Q: What surface of the target does the binder cover?

A: A mostly helical patch, edged by a short stretch of strand and some loops, where aliphatic side chains lie among charged ones. The target is the cytotoxic translational repressor of a toxin-antitoxin stability system, from Bacteria candidate phyla. Every structure and every rise or fall in binding here comes from computation, with no measurement to confirm it.

Q: The binder is a nanobody, and both chains are numbered sequentially, without an antibody numbering scheme.

Target: MDKIEKFLAKLTAKERELVATLIRRAICGDLNGLDVKKLKGFGGLYRIRDGKIRVVFEKVDPVNKIVNVDFRDRVYKNL

Starting design: QVQLVESGGGLVQTGGSLRLSCAASGRLYYLEDMGWFRQAPGKEREFVSSIDWFGGSTFYANSVKGRFTISRDNAKNTVYLQMNSLKAEDTAVYYCAAREFGRGDPYNPANYNYWGQGTQVTVSS

The two are predicted to dock like this:
């Protein structure tokens, strides 16, 4: 099972809805109002932060690529 | 990346009911929606119903509105099609399908990335 799917499987229903919204917004590039930061040293990676949740994505065409989703610093492991 | 497994097809009399199930597994976080298409002998595959993966909004072909209900069990990653008041014209192979985000409108089967094997529904008099 994909590591992102394993993470999503551990969440409550409410947490899964929030994370799914963040993932969809990242894929679409709909970033207004989100806490977004470009990751230094990773060449085109960005992260969304919402509470303890982090979504790392890569800006590419036609839709952005989800790289990892996890809690806080765990999202950066093995990037 | 996504596997779809259908069940629940069969033979039923006019006016009867069936419930189809489609269990999804794999990389589901890129899905925009899941839905059902059907194909009668000698006909093209046609849209029946879909449900948004995230928002739960439901859509139906005019020919099935009021008779069919699509739903989803998020815990099981399973989509259901409840078919009531079945008619002979509903006889077809029913296919579960999943569409990734960015693939176009949900009514065109060419926009769906993943398909089940199909399950036969036969409605007899």
């Amino acid at each position: 099972m994909d590591k992102i799917e394993k993470f999503l499987a551990k969440l409550t229903a409410k947490e899964r809805e929030l994370v799914a919204t963040l993932i969809r917004r990242a894929i679409c590039g709909d970033l207004n109002g989100l806490d977004v930061k470009k990751l230094k040293g990773f060449g085109g990676l960005y992260r969304i932060r919402d509470g303890k949740i982090r979504v790392v994505f890569e800006k590419v065409d036609p839709v952005n690529k989800i790289v990892n989703v996890d809690f806080r610093d765990r999202v950066y492991k093995n990037l | 990346q996504v596997q779809l497994v259908e069940s629940g097809g069969g033979l039923v009399q006019t006016g009867g009911s069936l419930r189809l199930s489609c269990a999804a597994s794999g990389r589901l976080y890129y899905l925009e929606d899941m839905g059902w298409f059907r194909q009668a002998p000698g006909k093209e595959r046609e849209f029946v119903s879909s449900i948004d993966w995230f928002g739960g909004s439901t859509f139906y072909a005019n020919s099935v509105k009021g008779r069919f209900t699509i739903s989803r069990d998020n815990a099981k990653n399973t989509v259901y099609l409840q078919m009531n008041s079945l008619k002979a014209e509903d006889t077809a192979v029913y296919y579960c399908a999943a569409r990734e985000f960015g693939r176009g409108d949900p009514y065109n089967p060419a926009n769906y990335n993943y398909w089940g094997q199909g399950t036969q529904v036969t409605v007899s008099s």

Would swapping the binder's tyrosine 29 to histidine and glutamate 32 to tryptophan, both in CDR1, improve predicted binding? The starting design has no reliable pose, so neither has known contacts.

A: Probably not; it looks worse. The mutant has no reliable pose either, so the start remains the working design.

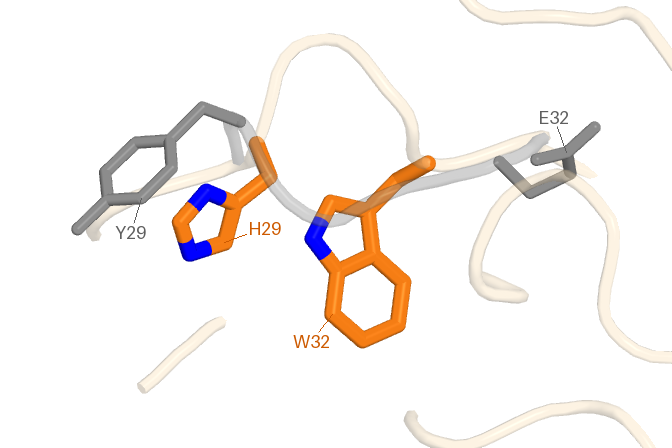
Tyrosine 29 to histidine and glutamate 32 to tryptophan, with the old binder laid onto the new pose; old side chains are gray, new ones orange and target residues blue, though none is near enough to draw here. These views use one predicted model apiece and draw its polar contacts as dashes; some don't hold up in repeat predictions, and the text doesn't count them.

Q: Does phenylalanine 101 to proline, at an unplaced CDR3 position, reduce predicted affinity?

A: Yes, it reduces it, and the pose stays uncertain. Proline restricts the backbone, which this loop may tolerate poorly.

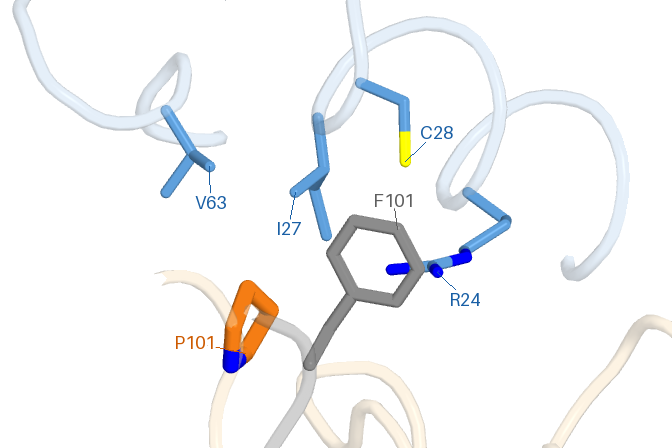
Phenylalanine 101 to proline, with target Arg24, Ile27, Cys28 and Val63.

Q: After phenylalanine 54 to serine in CDR2 and phenylalanine 101 to tryptophan, neither with known contacts, does modelled binding go down?

A: Yes, it goes down. One ring is lost and another enlarged, but with two swaps and no trustworthy pose, the cause is open.

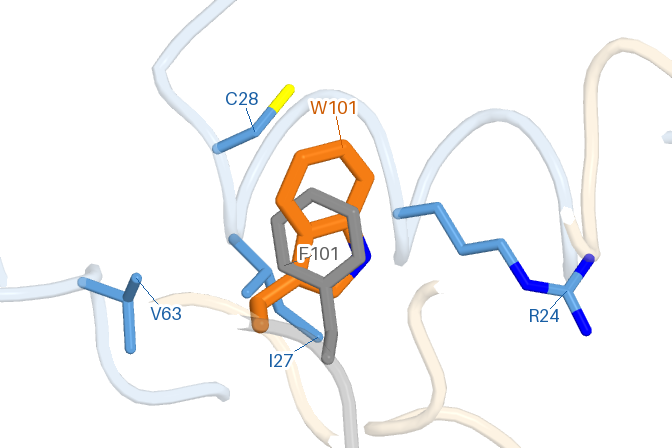
Phenylalanine 101 to tryptophan, with target Arg24, Ile27, Cys28 and Val63.

Q: Suppose we swap tyrosine 29 to leucine and tyrosine 30 to glycine, both with unknown partners. Is that a predicted upgrade?

A: No, a downgrade, again without a dependable pose. Removing two neighboring rings may leave CDR1 too little surface to bury.

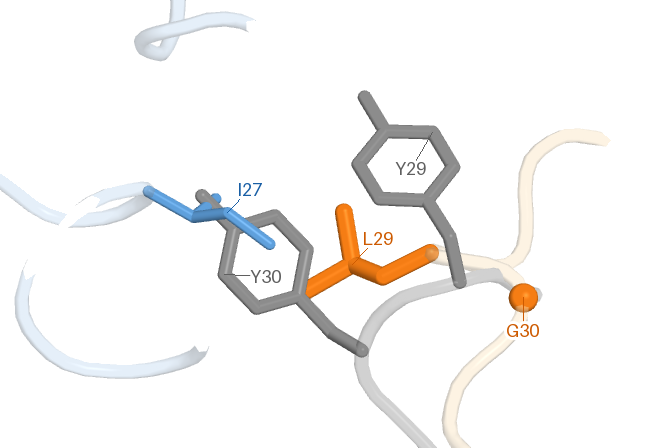
Tyrosine 29 to leucine and tyrosine 30 to glycine, with the old binder laid onto the new pose and target Ile27 drawn.

Q: Any predicted penalty from tyrosine 29 to arginine alone, its contacts still unknown?

A: Yes, a penalty. No firm pose emerges, but a flexible, charged chain may be a poor substitute for a flat ring.

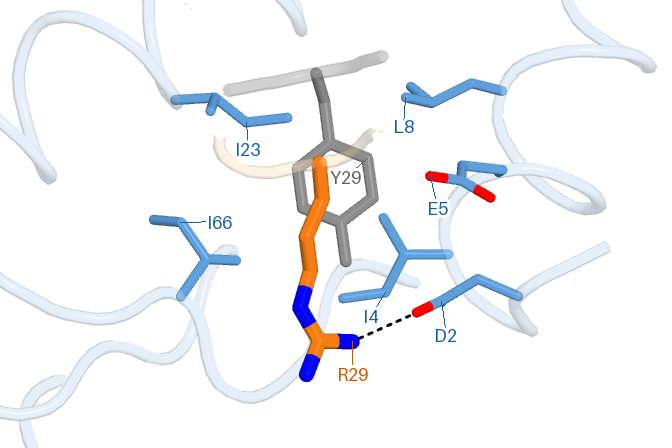
Tyrosine 29 to arginine, with target Asp2, Ile4, Glu5, Leu8, Ile23 and Ile66.

Q: Is the tyrosine 30 to phenylalanine mutant a weaker or stronger predicted partner? That tyrosine is also unplaced.

A: Weaker, it appears. Only the hydroxyl is removed, which suggests that it matters, though no reliable pose shows why.

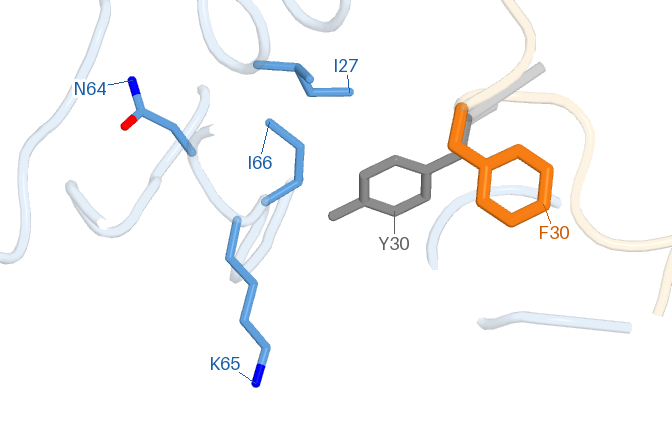
Tyrosine 30 to phenylalanine, with target Ile27, Asn64, Lys65 and Ile66.

Q: Would glycine 26 to lysine and leucine 28 to asparagine, two CDR1 positions without known partners, improve predicted binding?

A: Probably not; it looks worse. The pose is still unresolved, and the effects of the two swaps cannot be separated.

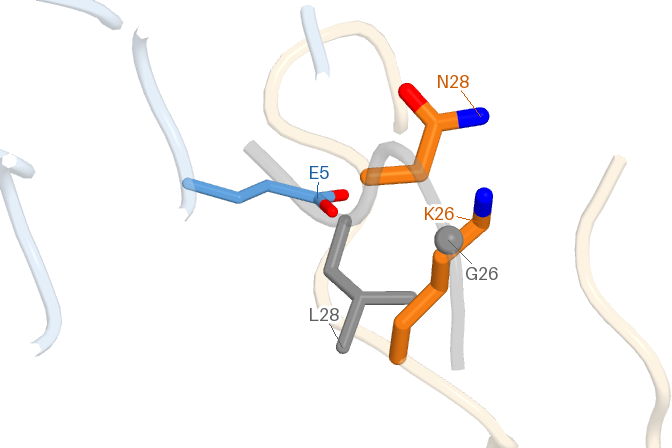
Glycine 26 to lysine and leucine 28 to asparagine, with target Glu5.

Q: Does phenylalanine 101 to isoleucine reduce predicted affinity? The ring still has no established contacts.

A: No, it raises it, and a credible pose appears. The binder's Ile101 rests against target Arg24 and Ile27. A compact, branched hydrophobe probably fits there better than an aromatic ring, without proline's backbone constraint. This becomes the working design.

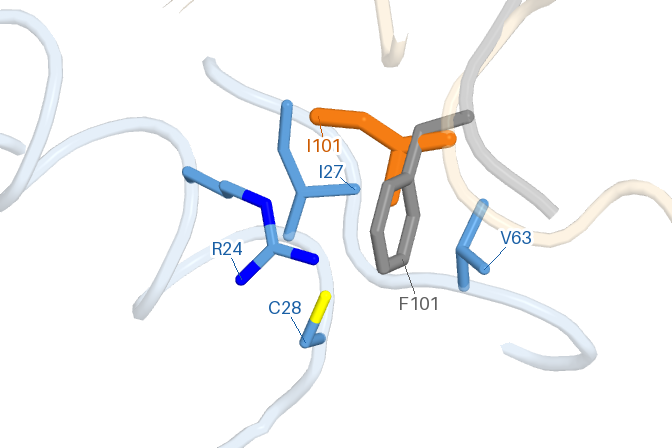
Phenylalanine 101 to isoleucine, with target Arg24, Ile27, Cys28 and Val63.

Q: Next is tyrosine 29 to histidine with tyrosine 30 to leucine. The binder's Tyr29 lies against target Asp2, Ile4, Glu5, Leu8 and Ile23, hydrogen bonding to Asp2 and, through backbone, to Glu5. Its Tyr30 touches target Ile27 and Ile66 and hydrogen bonds to the Ile66 backbone. Does modelled binding go down?

A: Yes, it goes down, and the pose becomes unreliable. Each tyrosine seems to combine hydrophobic packing with a polar anchor, which would also account for the earlier losses at these positions.

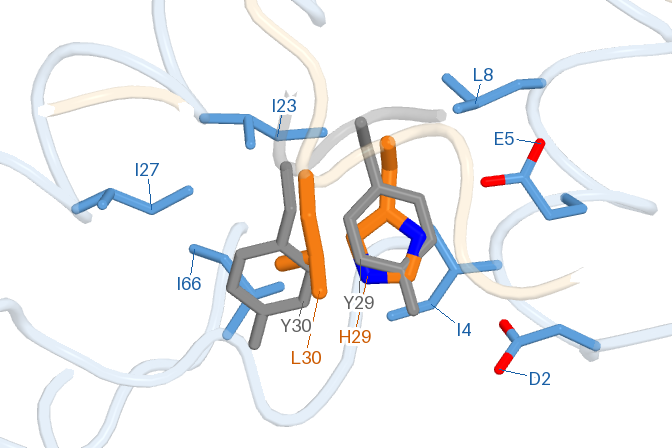
Tyrosine 29 to histidine and tyrosine 30 to leucine, with target Asp2, Ile4, Glu5, Leu8, Ile23, Ile27 and Ile66.

Q: Suppose we swap arginine 27 to phenylalanine in CDR1, where the arginine packs and forms a salt bridge with target Asp2. Is that a predicted upgrade?

A: No, a downgrade. The new ring meets target Met1 and the pose shifts. Binder Tyr29 gains target Ala20, and both it and binder Leu31 make backbone hydrogen bonds with target Arg24. However, Tyr29 loses Asp2, and binder Leu28 loses its backbone bond with target Glu5. A positive charge may help hold the loop beside these acidic residues.

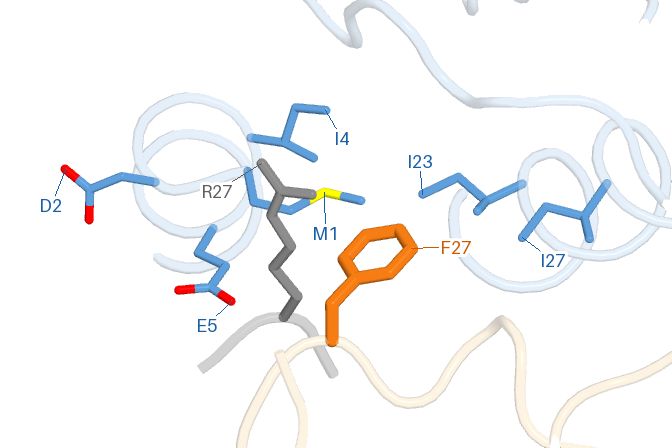
Arginine 27 to phenylalanine, with target Met1, Asp2, Ile4, Glu5, Ile23 and Ile27.

Q: Any predicted penalty from phenylalanine 54 to glutamate? The ring sits against target Ala20 and Arg24.

A: Yes, a large one, and the pose is no longer trustworthy. Despite the nearby arginine, this spot probably needs a nonpolar group to cover the helix surface, where burying a carboxylate would be costly.

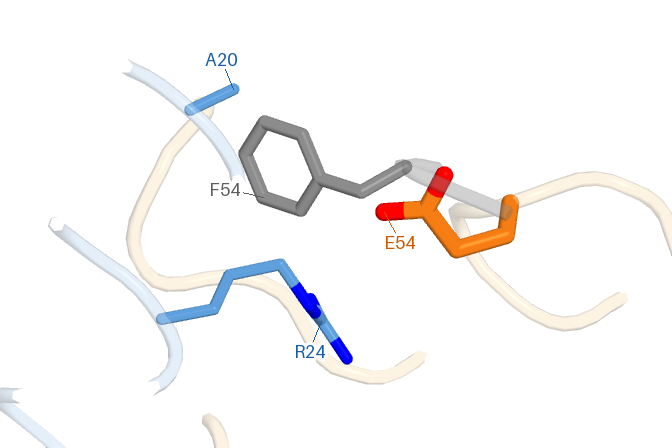
Phenylalanine 54 to glutamate, with target Ala20 and Arg24.

Q: Is phenylalanine 54 to leucine, starting from those same contacts, a weaker or stronger predicted partner?

A: Apparently neither. Leucine keeps only the contact with target Ala20, so hydrophobic character seems to count for more than the ring itself. The working design keeps phenylalanine.

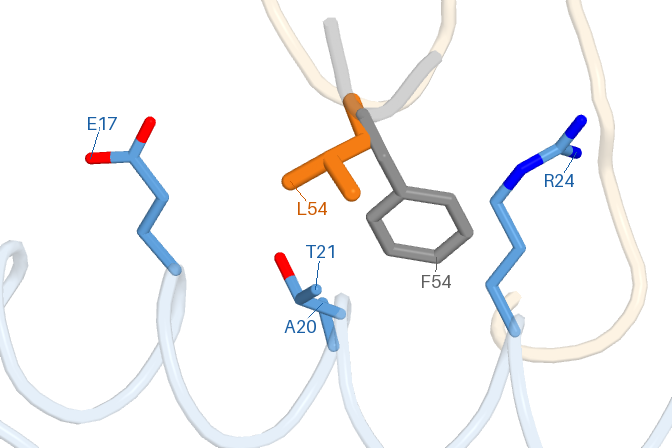
Phenylalanine 54 to leucine, with target Glu17, Ala20, Thr21 and Arg24.

Q: Would tyrosine 30 to phenylalanine plus glutamate 32 to leucine improve predicted binding? The tyrosine holds target Ile27 and Ile66, and the glutamate forms a salt bridge with target Arg24.

A: Probably not; it looks far worse, with no dependable pose. The hydroxyl that can bond to the Ile66 backbone and the charge that pairs with Arg24 both disappear. Losing the hydroxyl alone is unfavorable in the starting design, but the glutamate's share is unknown.

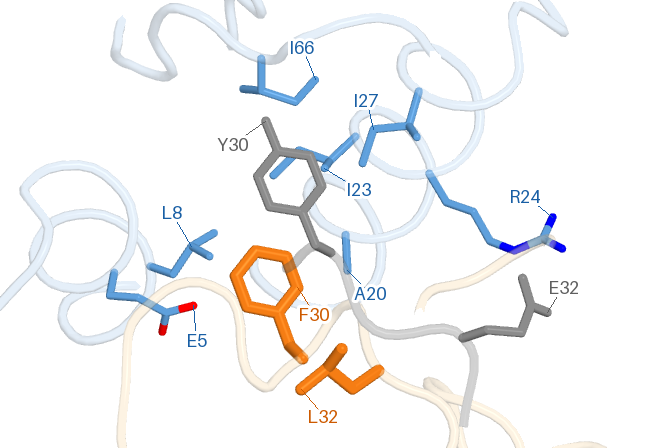
Tyrosine 30 to phenylalanine and glutamate 32 to leucine, with the mutant laid onto the earlier pose and target Glu5, Leu8, Ala20, Ile23, Arg24, Ile27 and Ile66 drawn.

Q: Does leucine 28 to isoleucine reduce predicted affinity? The leucine makes a backbone hydrogen bond with target Glu5.

A: Yes, it reduces it, and the pose turns uncertain. Isoleucine branches closer to the backbone and might disturb the loop shape that this bond needs.

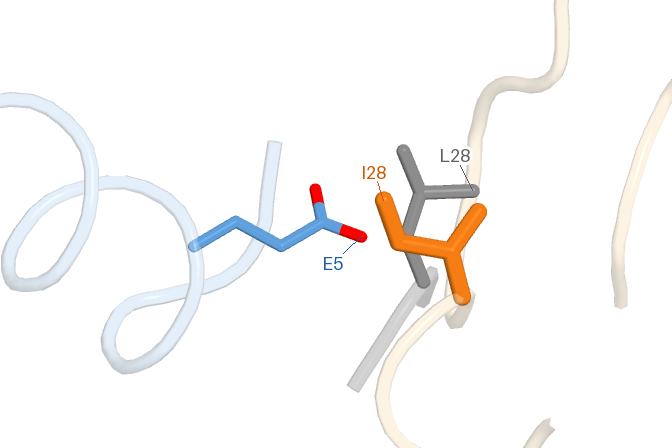
Leucine 28 to isoleucine, with target Glu5.

Q: After arginine 27 to lysine, at the position that forms a salt bridge with target Asp2, does modelled binding go down?

A: No, it goes up instead. The lysine only grazes target Asp2 and Glu5, and binder Phe54 loses touch with target Arg24, so the contacts do not explain the gain. Unlike phenylalanine, lysine does preserve the positive charge near those acids. The working design adopts it.

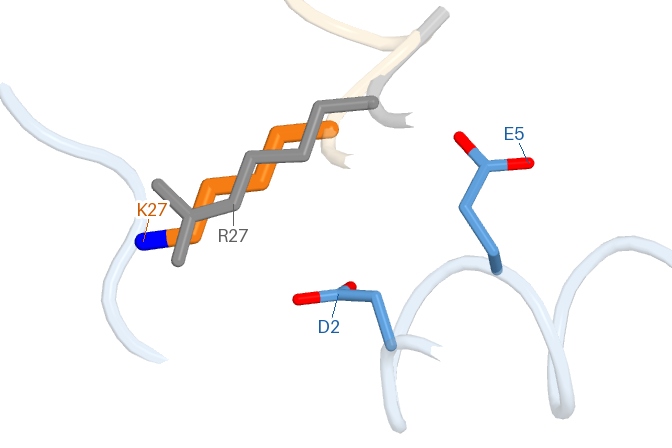
Arginine 27 to lysine, with target Asp2 and Glu5.

Q: Suppose we swap tryptophan 53 to threonine and phenylalanine 54 to leucine in CDR2. The tryptophan has no lasting target contact, and the phenylalanine touches target Ala20. Is that a predicted upgrade?

A: Yes, an upgrade, and both swaps carry forward. Binder Thr53 hydrogen bonds to target Arg24, while Leu54 spreads across target Glu17, Ala20, Thr21 and Arg24. Binder Asp52 takes over the Arg24 salt bridge from Glu32, and binder Lys27 settles against target Asp2. Leucine alone is neutral in an earlier design, so perhaps the smaller neighbor lets it sit closer, but threonine is never tested alone.

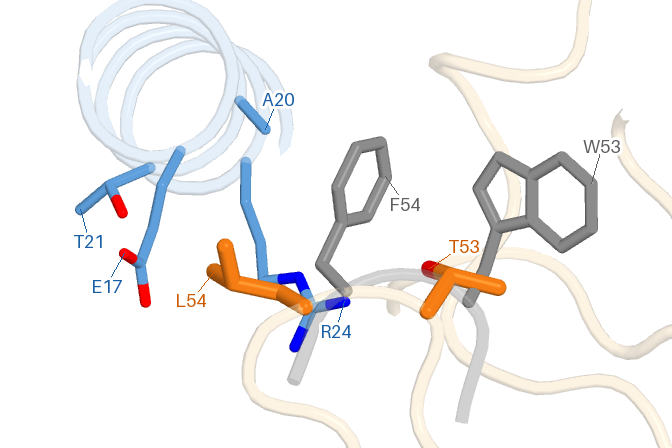
Tryptophan 53 to threonine and phenylalanine 54 to leucine, with target Glu17, Ala20, Thr21 and Arg24.

Q: Any predicted penalty from tyrosine 112 to methionine, a CDR3 position with no persistent target contact?

A: Yes, a penalty. Methionine makes no lasting contact either, and target Arg24 switches from binder Asp52 back to Glu32. The effect is presumably indirect, perhaps through the tyrosine's support of the loop.

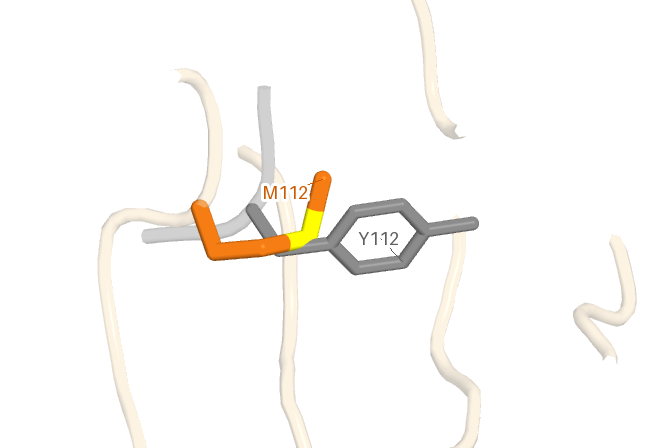
Tyrosine 112 to methionine, with no target residue near enough to draw.

Q: Is threonine 53 to leucine a weaker or stronger predicted partner? The threonine hydrogen bonds to target Arg24.

A: Much weaker, it appears. Leucine finds no steady partner, binder Lys27 loses target Asp2, and binder Glu32 regains its salt bridge with Arg24. A small polar residue may suit this spot, though the earlier designs hold a pose with tryptophan here, so neither bulk nor the missing bond fully explains the drop.

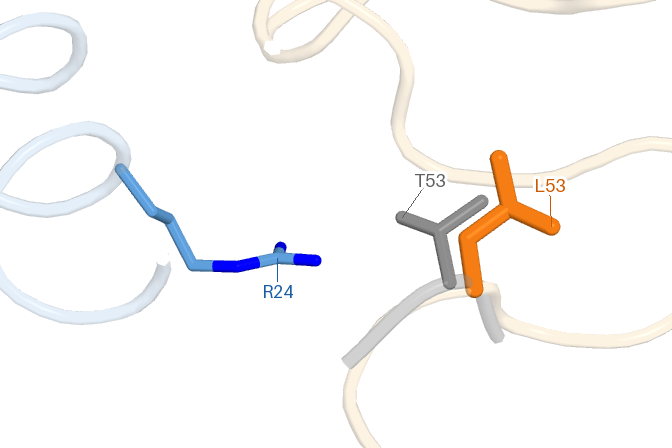
Threonine 53 to leucine, with target Arg24.

Q: Would methionine 34 to isoleucine in CDR1 and aspartate 52 to lysine in CDR2 improve predicted binding? The methionine has no steady target contact, and the aspartate forms a salt bridge with target Arg24.

A: Probably, yes, and both join the working design. Neither new residue keeps a target contact. Arg24 pairs with binder Glu32 again and loses its hydrogen bond to binder Thr53. Removing a competing acid might favor the Glu32 pairing, but that pairing also appears in poorer mutants, so the contacts leave the gain unexplained and neither swap can claim it.

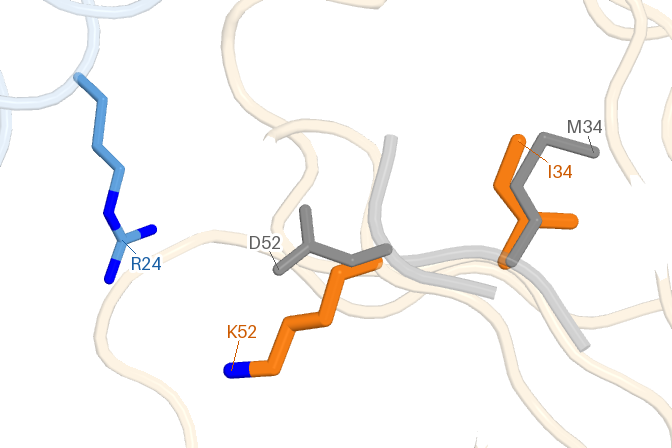
Methionine 34 to isoleucine and aspartate 52 to lysine, with target Arg24.

Q: Which design comes out best overall?

A: That one, which is predicted to bind far better than the start and has a confidently modelled interface. It carries Lys27, Ile34, Lys52, Thr53, Leu54 and Ile101.

Final design: QVQLVESGGGLVQTGGSLRLSCAASGKLYYLEDIGWFRQAPGKEREFVSSIKTLGGSTFYANSVKGRFTISRDNAKNTVYLQMNSLKAEDTAVYYCAAREIGRGDPYNPANYNYWGQGTQVTVSS

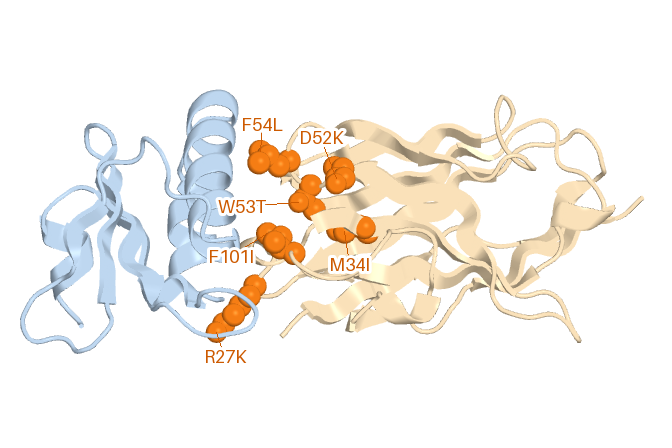
The whole final complex, with the target pale blue, the binder pale orange and side chains that differ from the start as orange spheres.

Q: What does this target want from a binder?

A: The predictions favor two CDR1 tyrosines at the heart of the interface. Tyr29 covers target Ile4, Leu8, Ile23 and Ile66 while hydrogen bonding to Asp2 and, through backbone, Glu5. Tyr30 covers target Ile27 and Ile66 and bonds to the Ile66 backbone. Beside them, the binder does best with lysine at 27, next to target Asp2, and leucine at 28, against target Glu5.

Around target Arg24, they favor a compact hydrophobe, isoleucine, at binder position 101, and retain glutamate at 32 for the salt bridge. Position 54 wants a nonpolar side chain over target Glu17, Ala20 and Thr21, best as leucine with threonine at 53. Ile34 and Lys52 are favored as a pair, without steady contacts of their own.

They argue against replacing either CDR1 tyrosine, even by dropping the hydroxyl at 30, and against phenylalanine at 27, isoleucine at 28, leucine at 53, an acid at 54, and proline or an aromatic ring at 101. Binder Tyr112 also seems worth keeping, although it makes no lasting contact with the target.